Client: The target is 3-hydroxyacyl-[acyl-carrier-protein] dehydratase from Gammaproteobacteria.

Target sequence: MVLERVVTIDPGHPALAGHFPGHPVVPGVLILGEVMNAIEAGLPNPVVSIPRVKFLSPLRPGEPVCIRIEPQEKGRVAFTCMAGVRRVAAGVMEIDASARAGSGGP

Starting nanobody, numbered sequentially along the chain: QVQLVESGGGLVQAGGSLRLSCTASGYSNPFLIMAWYRQAPGKERELVAAISSLGYTKYADSVKGRFTISRDNTKNTVSLQMDSLKPEDTAVYYCNAEPINPRTGELEDFWGQGTQVTVSS

Folding the sequences together gives this model.
Amino acid sequence: MVLERVVTIDPGHPALAGHFPGHPVVPGVLILGEVMNAIEAGLPNPVVSIPRVKFLSPLRPGEPVCIRIEPQEKGRVAFTCMAGVRRVAAGVMEIDASARAGSGGP
Amino acid sequence: QVQLVESGGGLVQAGGSLRLSCTASGYSNPFLIMAWYRQAPGKERELVAAISSLGYTKYADSVKGRFTISRDNTKNTVSLQMDSLKPEDTAVYYCNAEPINPRTGELEDFWGQGTQVTVSS
């Protein structure tokens, strides 16, 4: 089962204040927050860890990003963030193993 | 195993058209990105066009307005419509797909065997 969600970080987001005036870049923690939001909106279990993440290119505020979620076995969830055809981030998150009984990925 | 099979190459006169097709197997979800690359003799392989699972596209400047990439997510098929062909479009054209490795979350990189396109003047 694959989940895809398009989000856009508001240029006025408080966490962007003072970051690179004139050339703002979305901090990686906000991108990961949106990934976690997408996982928790589509799956019954909360994210509990981030074993792997790579940030592959900068994301600008206002630029739509597609977050692709691919649930795996044993509570692992692969994710990819794309701006158009440009790769922004990829990695794996883990969801709460104690709460995942009966919810297994596809 | 992921396998990519190209078709549609051949010999065509300048100004003509060809449609390349590539079907991917061995992956049940739509690939994140599918793309066409080409390599002419003595040159490096270059991106021609790419398309995301949501239909976002990118084209090399040399082919904009002449080539159109499209995909069918239900069949994991990508096509490249090539119009107004020029001799400089002569190359081996390669299908490319980049699924996510489910264990690592890293993008993998798969290539077809290539199909020859030859444009005579």

Consultant: Every structure and effect on binding here is a computed estimate, presumably reasonable but not measured.

Client: What does Leu54Glu/Gly105Val, in the nanobody's CDR2 and CDR3 loops, do in the first round?

Consultant: The pair is expected to reduce affinity. Binder Leu54 originally rests against target Cys66, while binder Gly105 grazes target Phe79, Ala90, Gly91 and Val92. The mutant cannot be placed reliably on the target. A charge at a nonpolar contact could be responsible, as could a branched side chain where there was none. The starting design stays.

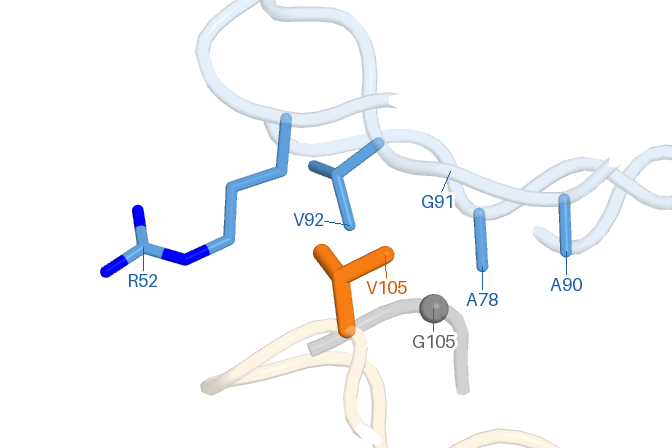
Gly105Val, with the old residue in gray, the new in orange, and target Arg52, Ala78, Ala90, Gly91 and Val92 in blue. Here and below, any dashes link polar atoms that lie close in one sampled model; the description keeps to bonds found in a majority of the models.

Client: What about Ser52Asn in CDR2?

Consultant: Predicted affinity is about the same. The serine only brushes target Gly84 and Val85, whereas the longer asparagine hydrogen-bonds to the Gly84 backbone. Binder Ala50 also meets target Val85. These added contacts bring no clear benefit, and the mutation is not kept.

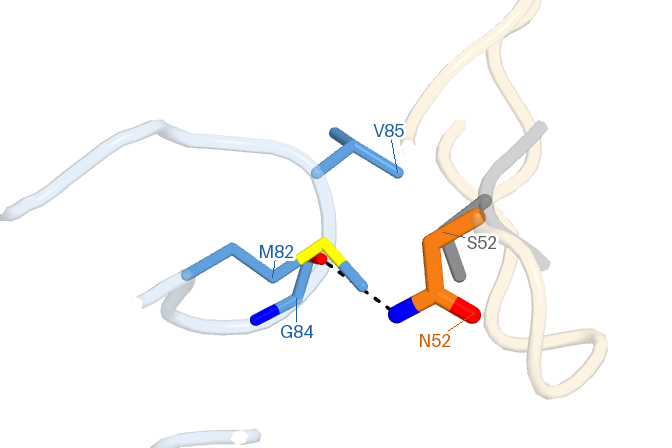
Ser52Asn beside target Met82, Gly84 and Val85.

Client: And Ile100Val in CDR3?

Consultant: The model finds it about as likely to bind as the start. Valine, one carbon smaller, keeps only a faint version of isoleucine's contact with target Thr80. Binder Pro102 loses its contact with target Gln72, while binder Ala50 gains one with target Val85. The small trim seems tolerated, but Ile100 stays.

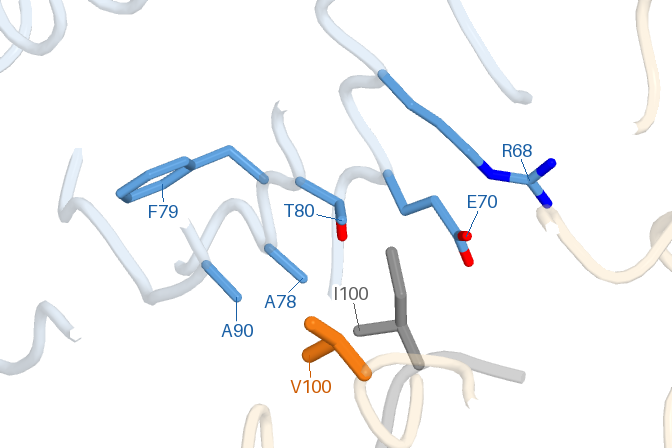
Ile100Val with nearby target residues, including Ala78, Thr80 and Ala90.

Client: How does Leu32Trp/Pro102Ile, in CDR1 and CDR3, fare?

Consultant: It is predicted to bind much more weakly. Beforehand, binder Leu32 lies against target Thr80 and Met82, and binder Pro102 against target Gln72. Afterwards there is no dependable model of the complex. Tryptophan may be too bulky to sit on that target strand, though this round cannot separate the two mutations. Both are dropped.

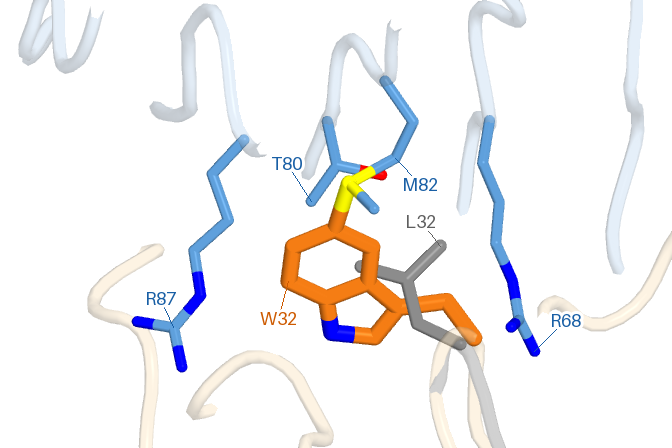
Leu32Trp among target Arg68, Thr80, Met82 and Arg87.

Client: What happens with Arg103Glu in CDR3?

Consultant: Affinity is expected to stay roughly level. The arginine lightly touches target Arg76 and Val92, and the glutamate finds no lasting partner. Since reversing the charge matters so little, this side chain probably contributes little to the interface. Arg103 is retained.

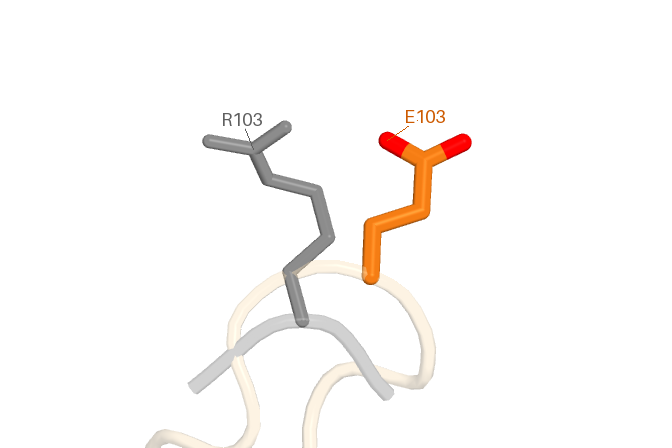
Arg103Glu, with no target residue close enough to be drawn.

Client: And Ile51Phe in CDR2?

Consultant: By the model, that design is less likely to bind. Binder Ile51 hardly reaches target Val85, yet with phenylalanine the nanobody has no convincing placement. So slight a contact does not explain the loss. This position usually faces into a nanobody's core, so the ring might disturb the support for CDR2. The start remains the best design so far.

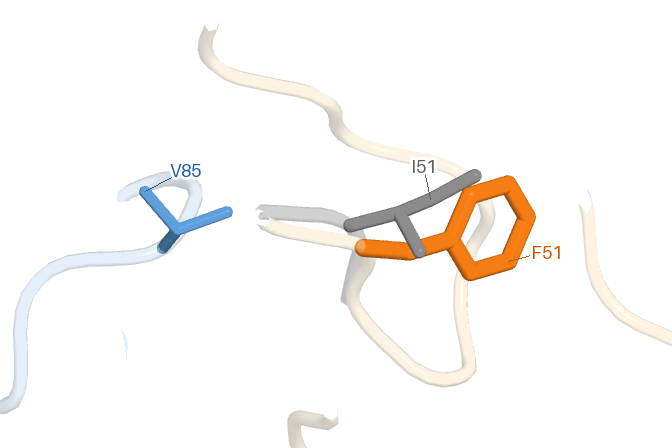
Ile51Phe near target Val85.

Client: What does Pro102Leu do in CDR3?

Consultant: It is expected to enhance affinity. Proline contacts target Gln72, while leucine lies against both Gln72 and Glu70, plausibly along the carbon portions of those polar side chains. Binder Ile100 also shifts from target Thr80 to Ala78. Longer reach or release of proline's backbone constraint could help the loop settle. This becomes the best design so far.

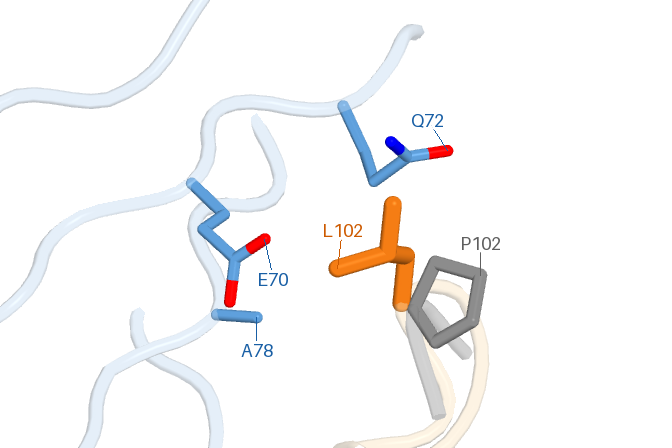
Pro102Leu alongside target Glu70, Gln72 and Ala78.

Client: On that background, what about Phe31Arg in CDR1?

Consultant: Predicted affinity is far lower. The phenylalanine makes only glancing contact with target Arg68, and the mutant gives no trustworthy bound arrangement. A new arginine might repel Arg68, or the ring might be needed to shape CDR1, but the contacts cannot settle this. Phe31 stays.

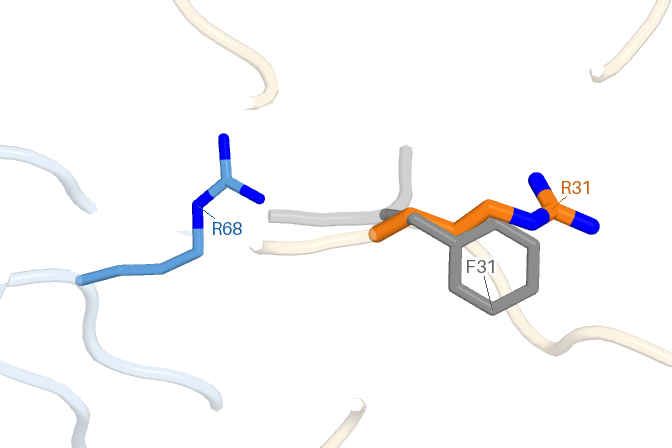
Phe31Arg next to target Arg68.

Client: How does Ser52Asn/Lys58Glu, both in CDR2, turn out?

Consultant: This design is predicted to bind more tightly. Where serine only skimmed the target, binder Asn52 presses on target Met82 and hydrogen-bonds to the backbone of target Gly84. Binder Glu58 leans on target Val85 as the lysine did, and binder Tyr56 eases away from target Gly84.

Ser52Asn alone made little difference on the starting design, which suggests a role for Glu58 or for the combination. A negative charge may suit the region around target Arg87, although Glu58 shows no salt bridge and is not tried alone. Both mutations are carried forward.

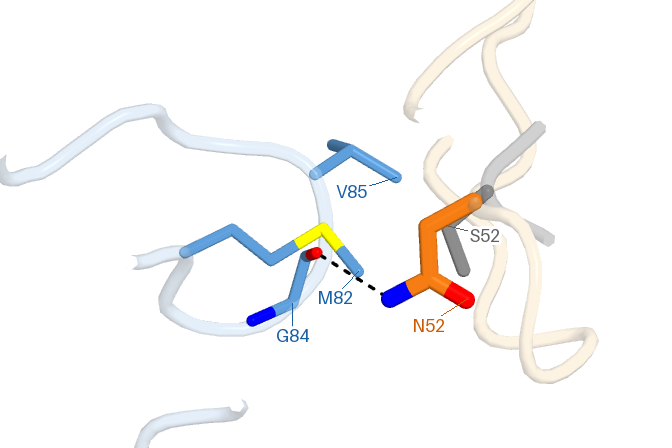
Ser52Asn with target Met82, Gly84 and Val85.

Client: What about Tyr56Asp in the same loop?

Consultant: Predicted affinity is higher. Tyrosine and aspartate both just graze target Gly84 and Val85, so the contacts offer no explanation. A small, charged side chain may be more comfortable than a large ring at this edge of the interface. Asp56 joins the best design so far.

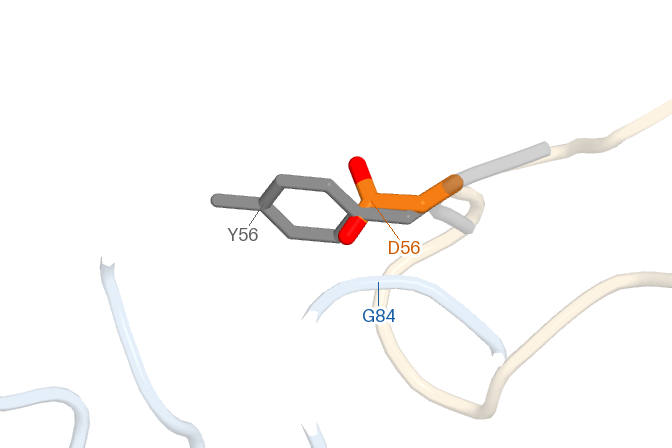
Tyr56Asp beside target Gly84.

Client: And Ile33Leu in CDR1?

Consultant: That mutation is expected to reduce affinity. Isoleucine sits against target Met82, Val85 and Arg87, while leucine keeps only Met82 and Val85. Binder Asn52 also loses its contact with target Met82. Isoleucine and leucine are the same size but branch at different points, so shape seems to matter here beyond hydrophobicity. Ile33 is kept.

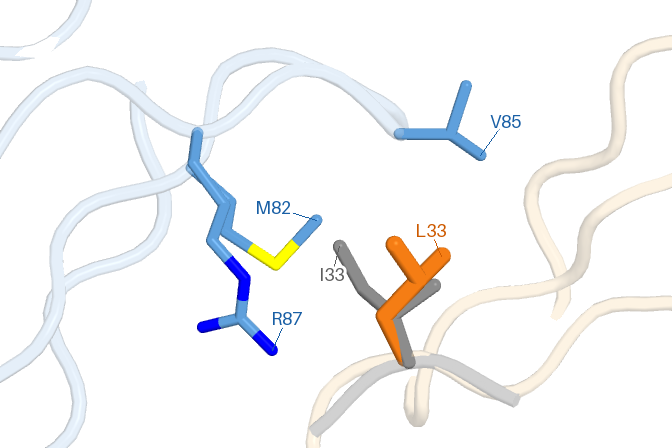
Ile33Leu facing target Met82, Val85 and Arg87.

Client: What comes of Arg103Pro in CDR3?

Consultant: The nanobody is predicted to bind more weakly. In the best design so far, binder Arg103 makes backbone hydrogen bonds with target Gln72 and Arg76, whereas proline merely brushes them and target Val92. The changes spread: binder Ile33 loses target Arg87, binder Asn52 loses target Met82, and a backbone hydrogen bond to target Arg87 passes from binder Glu98 to Pro99. Binder Ile100 gains contacts with target Arg68 and Glu70, apparently without compensating.

Glutamate was tolerated here on the starting design, so proline's rigid backbone and missing amide hydrogen are likelier causes than the lost charge. The mutation is dropped.

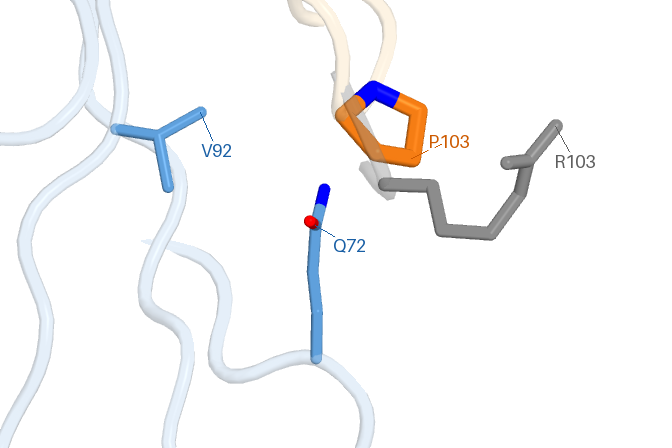
Arg103Pro near target Gln72 and Val92.

Client: How about Gly105Ala, also in CDR3?

Consultant: By the model, it is far less likely to bind. The glycine lies lightly against target Arg52, Ala90, Gly91 and Val92. Alanine presses on target Gly91, but packing is lost between binder Glu98 and target Arg87, binder Ile100 and target Gly91, and binder Glu106 and target Arg52. Even a methyl group may prop the loop off the strand, or the loop may need backbone angles that favor glycine. Either would fit the earlier setback involving valine. Gly105 stays.

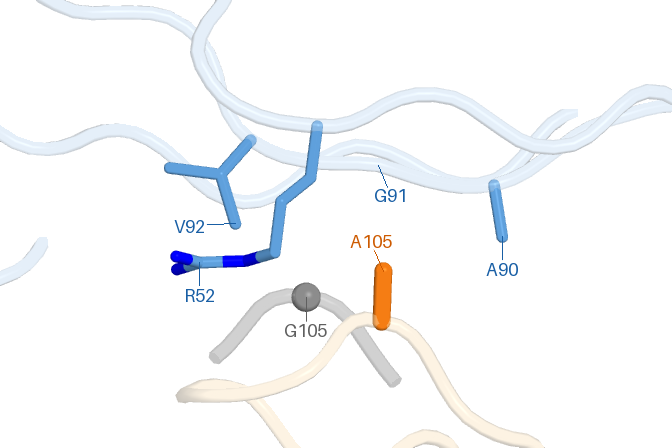
Gly105Ala against target Arg52, Ala90, Gly91 and Val92.

Client: What does Pro99His do in that loop?

Consultant: It is expected to enhance affinity. Neither residue has a persistent contact with the target, so the effect is presumably indirect. Binder Ile100 regains target Thr80, while contacts lapse between binder Leu32 and target Met82, binder Ile33 and target Arg87, and binder Ala50 and target Val85. That exchange does not obviously explain a gain, though removing proline may let CDR3 sit more comfortably. His99 is carried forward.

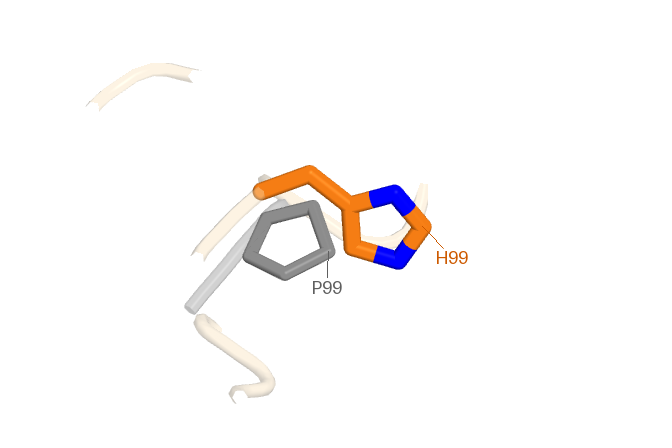
Pro99His, with no target residue near enough to be shown.

Client: And Leu102Arg in CDR3?

Consultant: Predicted affinity hardly moves. Arginine keeps leucine's contacts with target Glu70 and Gln72, reaches target Ala78, and hydrogen-bonds to the backbone of target Pro71. Binder Ala50 also returns to target Val85. The cost of immobilizing a flexible, charged side chain and stripping away its water may cancel these additions. Leu102 remains.

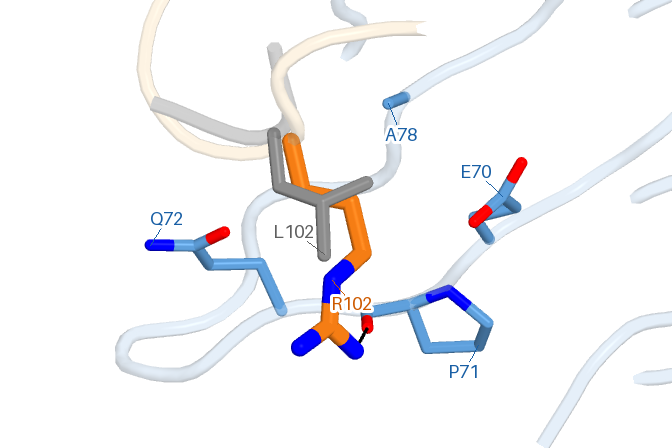
Leu102Arg with target Glu70, Pro71, Gln72 and Ala78.

Client: What about Ile33Leu/Ile100Phe, in CDR1 and CDR3?

Consultant: The pair is predicted to bind more weakly. Binder Leu33 touches target Met82 and Val85, as isoleucine does in this background. Binder Phe100 keeps target Ala78 and Thr80 and spreads onto Ala90, Gly91 and Val92. Elsewhere, binder Tyr27 gains a hydrogen bond to target Arg68, binder Leu32 trades target Arg68 for Met82, and binder Ala50 meets target Val85, while binder Glu106 no longer lies against target Arg52.

A broader footprint is therefore no guarantee of higher predicted affinity. Ile33Leu was already unfavorable alone, so the phenylalanine cannot be singled out. Neither mutation is kept.

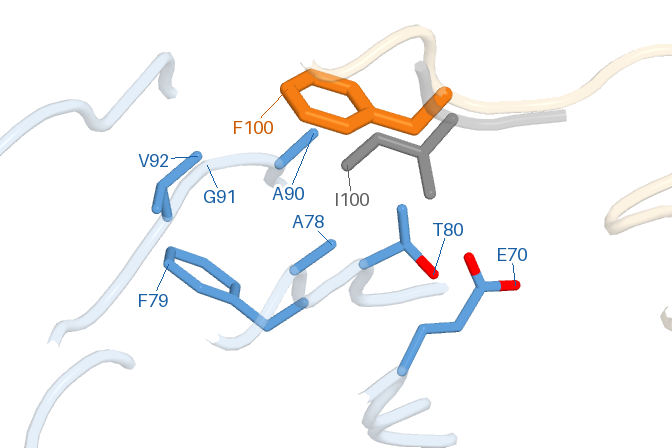
Ile100Phe among target residues including Ala78, Thr80, Ala90, Gly91 and Val92.

Client: Which design is best overall?

Consultant: It is the one carrying Ser52Asn/Tyr56Asp/Lys58Glu/Pro99His/Pro102Leu. It is predicted to bind much more tightly than the start, and its interface is modelled with confidence.

Final sequence: QVQLVESGGGLVQAGGSLRLSCTASGYSNPFLIMAWYRQAPGKERELVAAINSLGDTEYADSVKGRFTISRDNTKNTVSLQMDSLKPEDTAVYYCNAEHINLRTGELEDFWGQGTQVTVSS

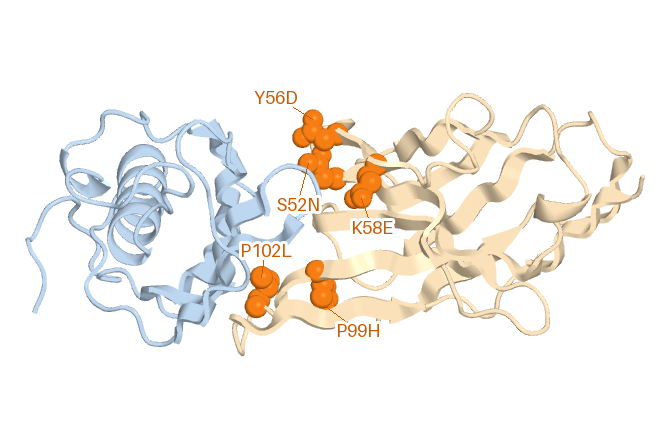
The whole final complex, with the target in pale blue, the binder in pale orange, and side chains that differ from the start as orange spheres.

Client: So what does this target want from a binder?

Consultant: The predictions favor medium-sized aliphatic side chains across the target's strands and the adjoining loop. Binder Leu32 covers target Arg68 and Thr80, binder Ile33 covers target Met82 and Val85, and binder Leu54 meets target Cys66. In CDR3, Ile100 sits on target Ala78 and Thr80, Leu102 on target Glu70 and Gln72, and Leu107 on target Arg87 and Ala90. Valine at binder position 100 and arginine at 102 appear tolerated, without a clear gain.

Polar contacts surround this packing. Binder Tyr27 and Asn29 hydrogen-bond to target Glu70, and binder Ser53 to target Glu4. Backbone hydrogen bonds join binder Pro30 and Thr104 to target Arg68 and Arg52, respectively, while acidic binder Glu98 and Glu106 form salt bridges with target Arg87 and Arg52. No round changes these binder residues, so their importance is inferred from the modelled structure.

Near target Gly84 and Val85, the predictions favor a more acidic CDR2, with Asp56 and the pairing of Asn52 with Glu58. In CDR3 they favor histidine at 99 and leucine at 102 over proline, and strongly favor glycine over alanine at 105. They argue against proline at binder position 103, leucine at 33, arginine at 31 and phenylalanine at 51, and against the pairs Leu54Glu/Gly105Val, Leu32Trp/Pro102Ile and Ile33Leu/Ile100Phe. Binder Phe31, Ile51 and Gly105 scarcely touch the target, yet the predictions favor keeping all three.